# Reading a nanobody interface on a beetle C-type lectin domain

The target is a C-type lectin domain-containing protein from the beetle Callosobruchus maculatus, and the sequence used here may be just one domain of it.

Target sequence: MKLVSIESLEKSELLVAGLTQFLGDSQSMKFWTSGKRYGNTWIWDSTGYPARYTNWGPGQPSKKGRKKTCIEAVLNITAETLKWNNMDCSVANYFICESPVHSQVHYVEP

The binder is a nanobody (VHH), starting from this sequence: QVQLQESGGGLVQAGGSLRLSCAGSGRTSSIIISAWFRQAPGKEREFVSSIKSSDGKTVYRDSVKGRFTIARDNAANAVYLQMNSLKPEDTAVYYCAAFSREYLVLYWGQGTQVTVSS

Modelled complex:
């Protein structure tokens, strides 16, 4: 199991749709993703790819604090948004995982 | 945990049809959304279709609307993708996915190859 990565708008919307059925009276939920900062680049640790799709919240990513190297996603049920913050990786948070996916090319011609 | 296994892929001529199946095993009663994604070589994985377990509402990528149909069979713990009027640009590895409320986990299958020849 790996922490979830959010590579596209459509995957973000799938997560929003699933999570809204999970939350009762709550207006928001925060959770860890696999996103981490390496130097000036944000990478999904679960895939090894740079984050090309981004959905940072207002004023994010914050440049304050050298320890804010993890991506947390923030669900707002009313707005139906899943915006990102950078945060200290040691902060306790919920998390969403996904199963591994094999990324092999299967169409190689003989 | 939930395990997903795709089947039904293969080689088909343009204009043809295929039906993909995604068999679920394990704690499948916790699945709240099922989906199909696809990935062509050198491209990012893209959404194809989804279906909610609670009410059966479906969403389709615009390029497959009217050609693809997602369906869920609760008794068989399976999700299907009926693909009609196939085009060469539909060539990809197709993955099923399921989001589980029990552990907040997005599960993926291993993928099935679909190849559409002109």
């Amino acid at each position: 199991m790996k922490l979830v990565s959010i590579e596209s708008l459509e995957k973000s919307e799938l997560l929003v749709a699933g999570l809204t059925q999970f939350l009762g009276d709550s207006q928001s939920m925060k959770f860890w993703t696999s996103g981490k900062r390496y130097g000036n680049t944000w990478i999904w640790d679960s895939t090894g790819y740079p984050a090309r799709y981004t959905n940072w919240g207002p004023g994010q990513p914050s440049k304050k604090g050298r320890k804010k190297t993890c991506i947390e996603a923030v669900l707002n049920i009313t707005a139906e948004t899943l915006k990102w913050n950078n945060m200290d990786c040691s902060v306790a948070n919920y998390f969403i995982c996904e199963s591994p996916v094999h990324s092999q090319v299967h169409y190689v011609e003989p | 945990q939930v395990q997903l296994q795709e089947s039904g892929g293969g080689l088909v001529q343009a204009g043809g049809s295929l039906r993909l199946s995604c068999a679920g095993s394990g704690r499948t009663s916790s699945i709240i959304i099922s989906a199909w994604f696809r990935q062509a070589p050198g491209k990012e994985r893209e959404f194809v279709s989804s279906i909610k377990s609670s009410d059966g509402k479906t969403v389709y990528r615009d390029s497959v609307k009217g050609r693809f149909t997602i369906a869920r069979d609760n008794a068989a713990n399976a999700v299907y993708l009926q693909m009609n009027s196939l085009k060469p640009e539909d060539t990809a590895v197709y993955y099923c996915a399921a989001f589980s409320r029990e552990y907040l986990v997005l599960y993926w299958g291993q993928g099935t190859q679909v190849t559409v020849s002109s």

The site on the target combines a helical stretch from E10 to F22, a strand carrying I96, C97 and E98, and nearby residues including M1, R52, S99 and V101. Numbering runs sequentially along each chain and follows no antibody scheme. Every structure and outcome here is computed, with no binding measurement behind it. Each round makes an edit to the nanobody and compares the result with the running best.

## Round 1: L to V at position 106

The binder's L106, in CDR3, forms backbone hydrogen bonds with the target's C97 and S99 and rests against E98. What does a shorter hydrophobic side chain do here?

Predicted affinity falls sharply, and the starting design remains the running best. The variant cannot be placed on the target with confidence. Valine has the same backbone groups, so the loss suggests that leucine's particular shape helps seat this segment against the target's strand.

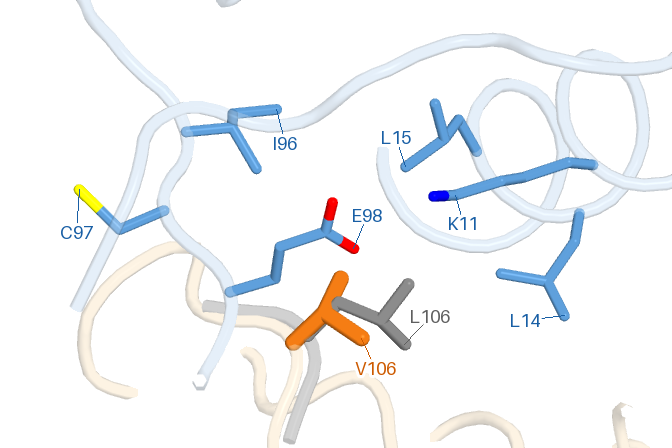
L to V at position 106 near the target's L14, C97 and E98, with the old side chain in gray, the new one in orange and target residues in blue. Each close-up shows one of several predicted models, with close polar atoms joined by dashes; some don't hold up in repeat predictions, and the text doesn't count them.

## Round 2: F to L at position 99

F99, in the binder's CDR3, lies against L15, G18 and L19 of the target helix. How does leucine compare with the aromatic ring?

Predicted binding is stronger, and the edit joins the running best. L99 keeps contact with G18 and L19 but gives up L15. Elsewhere, the binder's I32 gains a backbone hydrogen bond to the target's Q21, and the binder's K52 now meets A17 and Q21. The smaller side chain may let the neighboring loops settle closer to the helix.

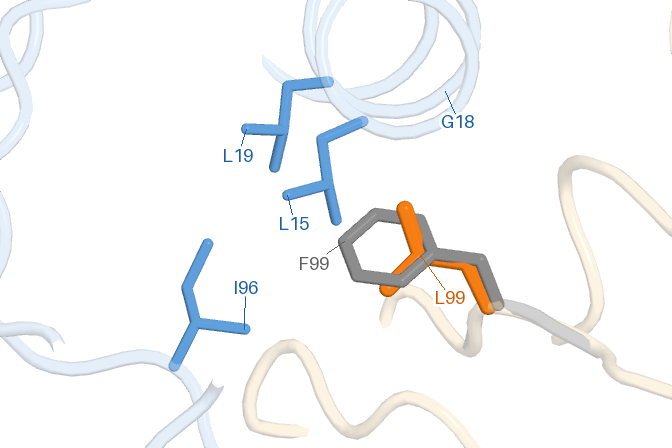
F to L at position 99, beside the target's L15, G18, L19 and I96.

## Round 3: S to I at position 50

The binder's S50, in CDR2, only grazes the target's L14. What happens when this small polar residue becomes larger and hydrophobic?

The edit is predicted to be very harmful and is dropped. No reliable binding pose emerges. Isoleucine is a natural partner for leucine in general, but there may be too little room here for its branched side chain.

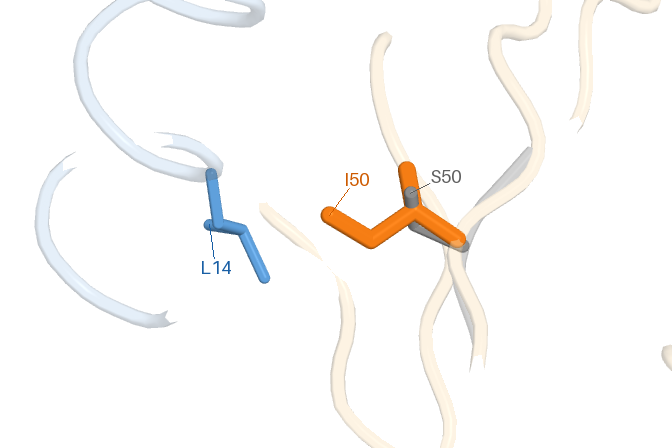
S to I at position 50, with the target's L14.

## Round 4: Y to P at position 107

Y107, at the end of the binder's CDR3, leans on the target's M1. How does the design respond to proline?

Predicted binding is much weaker, so tyrosine stays. The modelled complex has no dependable arrangement. Proline removes the aromatic ring and restricts the backbone, which could disturb the binder's flanking L106 and W108, both hydrogen-bonded to the target.

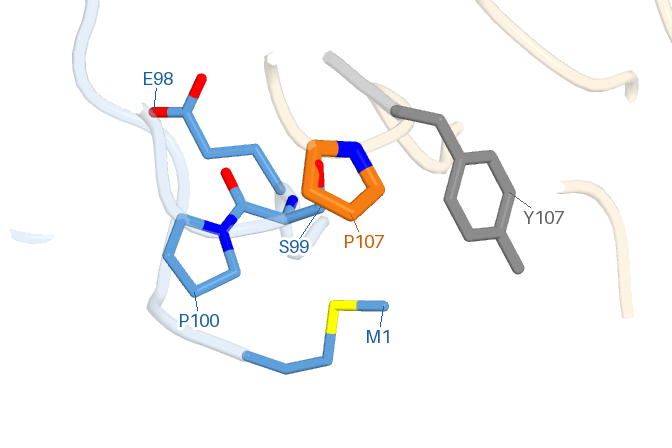
Y to P at position 107, laid onto the earlier design's pose, with the target's M1, E98, S99 and P100.

## Round 5: Y to K at position 107

Lysine offers a flexible, positively charged chain where the binder's Y107 touches the target's M1. What follows from this exchange?

Predicted affinity falls steeply, leaving the running best unchanged. Again the pose is uncertain. Lysine lacks proline's backbone restriction, so the tyrosine side chain itself probably matters, perhaps as a broad surface for methionine to lie against.

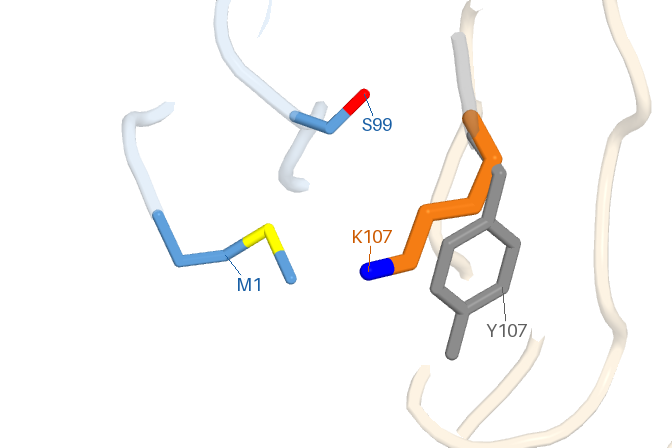
Y to K at position 107, near the target's M1 and S99.

## Round 6: K to E at position 52

The binder's K52, in CDR2, rests against the target's A17 and Q21. What is the effect of reversing its charge?

The edit is predicted to be harmful and is not kept. E52 forms a hydrogen bond to Q21 but no longer lies against A17. The binder's A35 also loses the target's L14, and its L99 loses L19. The new bond apparently does not make up for the looser fit along the helix.

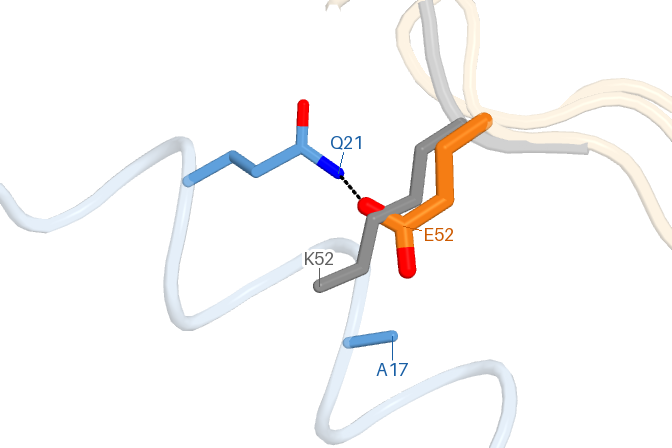
K to E at position 52, with the target's A17 and Q21.

## Round 7: I to H at position 32

In CDR1, the binder's I32 touches the target's G18, and its backbone forms a hydrogen bond to Q21. How does a polar ring fare in this spot?

Predicted binding is far weaker, and I32 stays in the running best. The variant has no trustworthy pose. Glycine leaves a shallow, exposed patch on the helix, which a rigid, polar ring may cover less well than an aliphatic side chain.

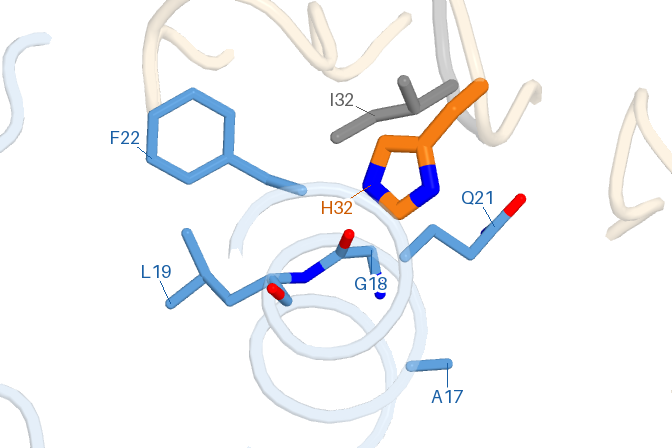
I to H at position 32, laid onto the earlier design's pose, with the target's A17, G18, L19, Q21 and F22.

## Round 8: L to Y at position 106

The binder's L106 sits against the target's E98, with backbone bonds to C97 and S99. What does a large aromatic residue do in its place?

Predicted affinity falls a long way, and the edit is discarded. No binding arrangement is modelled with confidence. Since smaller valine and larger tyrosine both fare badly, this position seems to need a close match in size and shape.

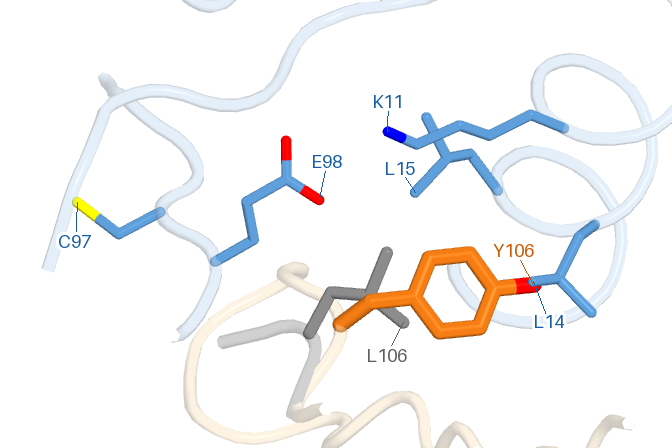
L to Y at position 106, laid onto the earlier design's pose, with the target's K11, L14, L15, C97 and E98.

## Round 9: Y to R at position 107

Arginine has a long chain ending in a flat, charged group. How does it compare with the binder's Y107, which contacts the target's M1?

Predicted binding is weaker, so tyrosine is retained. R107 still reaches M1, but the binder's F37 loses contact with the target's K11. The setback is smaller than with lysine or proline, possibly because arginine's flat end partly imitates the ring.

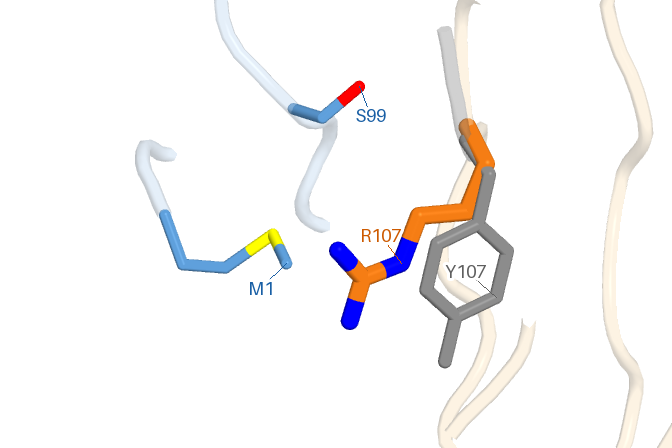
Y to R at position 107, near the target's M1 and S99.

## Round 10: I to L at position 33

The binder's I33, in CDR1, nestles against the target's L14 and G18. Leucine has the same atoms with a different branch point, so what does the swap do?

It is predicted to be highly harmful, and the running best keeps I33. L33 touches L14 and G18 and adds A17, while the binder's A35 loses L14. These modest contact changes do not explain so large a loss, though isoleucine's branching may help hold the local shape.

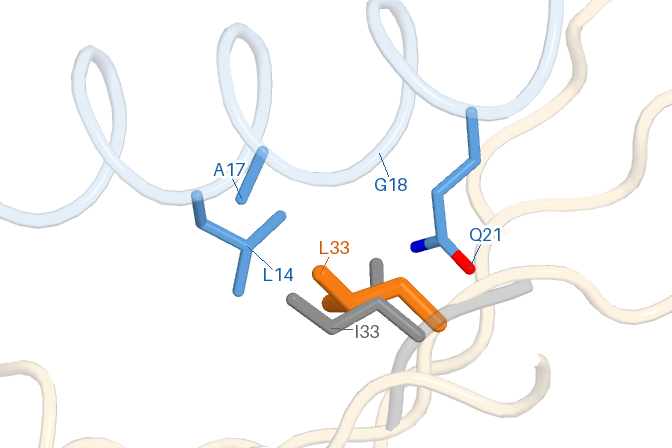
I to L at position 33, with the target's L14, A17, G18 and Q21.

## Round 11: S to A at position 53

S53, in the binder's CDR2, makes only glancing contact with the target's Q21. What comes of removing its hydroxyl group?

Predicted affinity falls, and serine stays. A53 still just brushes Q21, while farther away the binder's W108 loses contact with the target's V101. The local contacts offer no clear reason for the result.

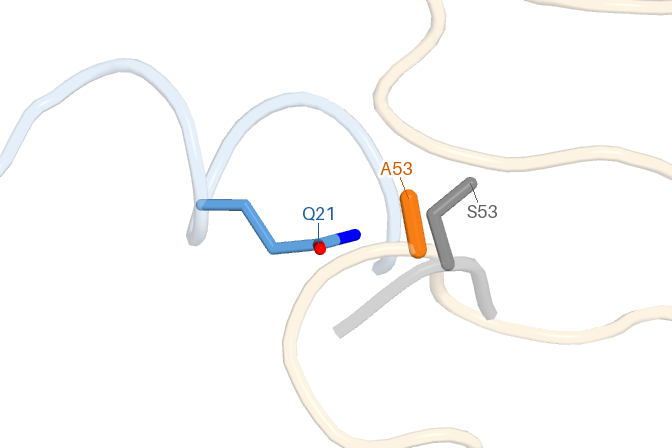
S to A at position 53, with the target's Q21.

## Round 12: A to L at position 35

The binder's A35, in CDR1, meets the target's L14. What happens with more hydrophobic bulk here?

Predicted binding is much weaker, and the edit is left behind. The variant finds no convincing pose. Alanine already reaches L14, so a longer side chain probably crowds the helix or its own neighbors in the binder.

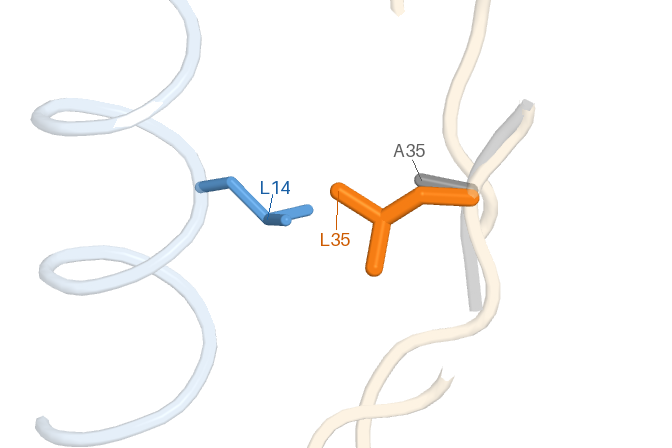
A to L at position 35, laid onto the earlier design's pose, with the target's L14.

## Round 13: I to L at position 32

The binder's I32 lies over the target's G18 and has a backbone hydrogen bond to Q21. What does moving its branch point do?

Predicted affinity rises sharply, and L32 joins L99 in the running best. L32 keeps the G18 contact and the hydrogen bond, and also lies against the target's Q21 and F22. The binder's R101 gains a hydrogen bond to the backbone of Q21. Leucine branches farther from the backbone, which likely helps it reach F22 while staying nonpolar, unlike histidine.

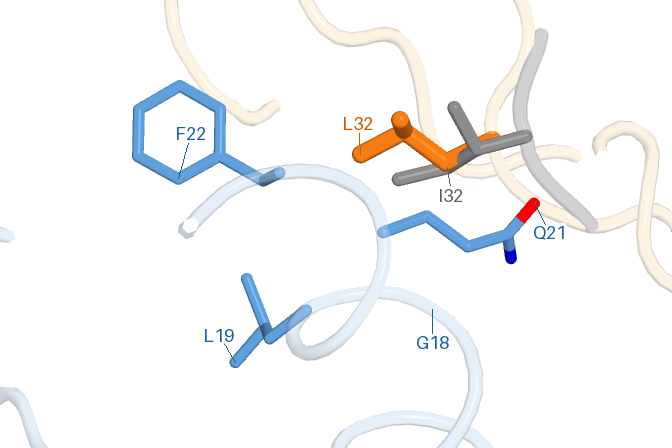
I to L at position 32, with the target's G18, L19, Q21 and F22.

## Round 14: K to F at position 52

In the running best, the binder's K52 runs alongside the target's A17 and Q21. How does an uncharged aromatic ring perform there?

Predicted binding is weaker, so lysine remains. F52 touches A17 but not Q21. The binder's L32 and S54 lose their backbone hydrogen bonds to Q21, and its I33 loses A17. Together with the glutamate result, this suggests that lysine's long, flexible chain spans A17 and Q21 without displacing its neighbors.

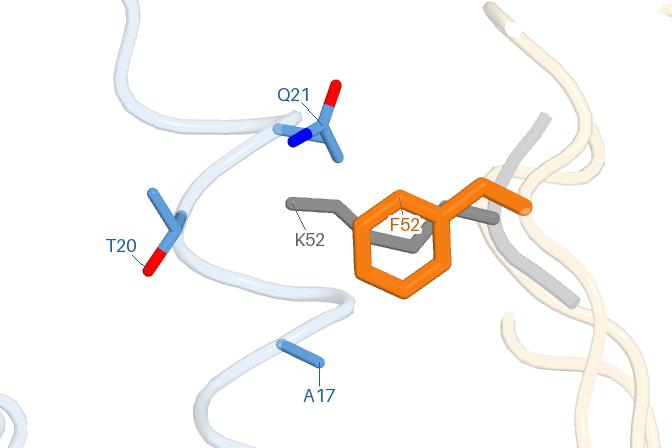
K to F at position 52, with the target's A17, T20 and Q21.

## Round 15: L to H at position 104

The binder's L104, in CDR3, sits among the target's L19, F22 and I96 and forms a backbone hydrogen bond with C97. What does histidine do in this setting?

The edit is predicted to be very harmful and is not carried forward. H104 keeps F22, I96 and the backbone bond but loses L19. The binder's L99 picks up the target's L15, while its R101 loses the hydrogen bond to Q21. Burying a polar ring among hydrophobic residues is a likely source of the penalty.

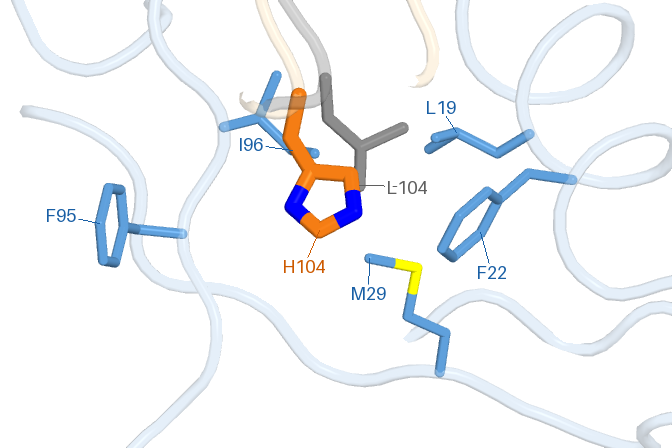
L to H at position 104, with the target's L19, F22, M29, F95 and I96.

## Round 16: A to S at position 35

Serine adds a hydroxyl group to the binder's A35, which touches the target's L14. What effect does that have?

The edit is predicted to be harmless, with about the same outcome as the running best, which keeps alanine. S35 preserves the L14 contact. Given the leucine result, small size seems to matter more here than strict hydrophobicity.

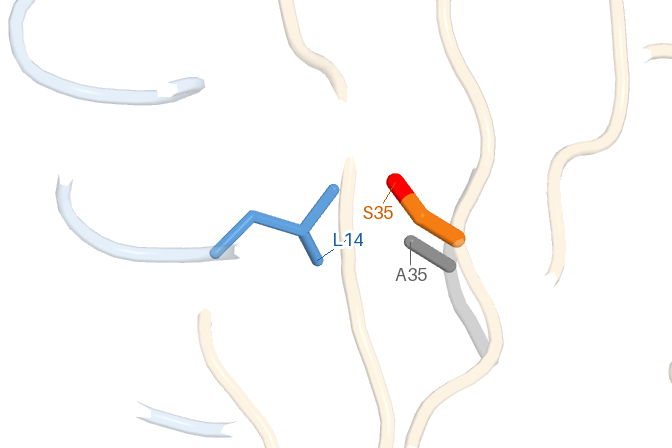
A to S at position 35, with the target's L14.

## The best design and what this target wants

The best design overall carries F to L at position 99 and I to L at position 32. Its interface is confidently modelled, and its predicted binding is far stronger than that of the starting design.

Final sequence: QVQLQESGGGLVQAGGSLRLSCAGSGRTSSILISAWFRQAPGKEREFVSSIKSSDGKTVYRDSVKGRFTIARDNAANAVYLQMNSLKPEDTAVYYCAALSREYLVLYWGQGTQVTVSS

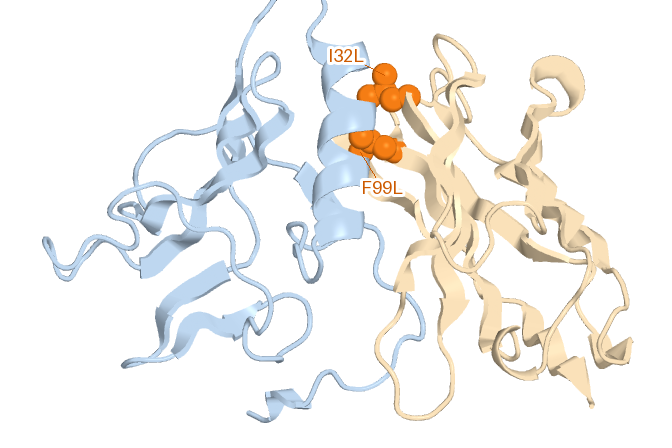
The whole final complex, with the target in pale blue, the binder in pale orange and the side chains that differ from the start as orange spheres.

Along the target helix, the predictions favor closely fitted aliphatic side chains: leucine at binder positions 32 and 99 around G18, isoleucine at 33 against L14, and leucine at 104 among L19, F22 and I96. Positions 35 and 50, facing L14, appear to need small residues. Near the target's Q21, the binder's K52 and S53 are preferred to the replacements tried, and L32, S54 and R101 supply hydrogen bonds.

Along the target strand, the predictions favor leucine at binder position 106, which joins L104 and W108 in hydrogen bonding to the stretch from C97 to S99, and tyrosine at 107 against M1. The binder's framework also contributes, including F37 and F47 on the helix and a salt bridge from E44 to the target's R52, though no round tests these.

The predictions argue against bulk at positions 35 and 50, histidine at 32 or 104, and proline or a positive charge at 107. Even conservative edits need checking, since isoleucine to leucine is predicted to be very helpful at position 32 and very harmful at 33.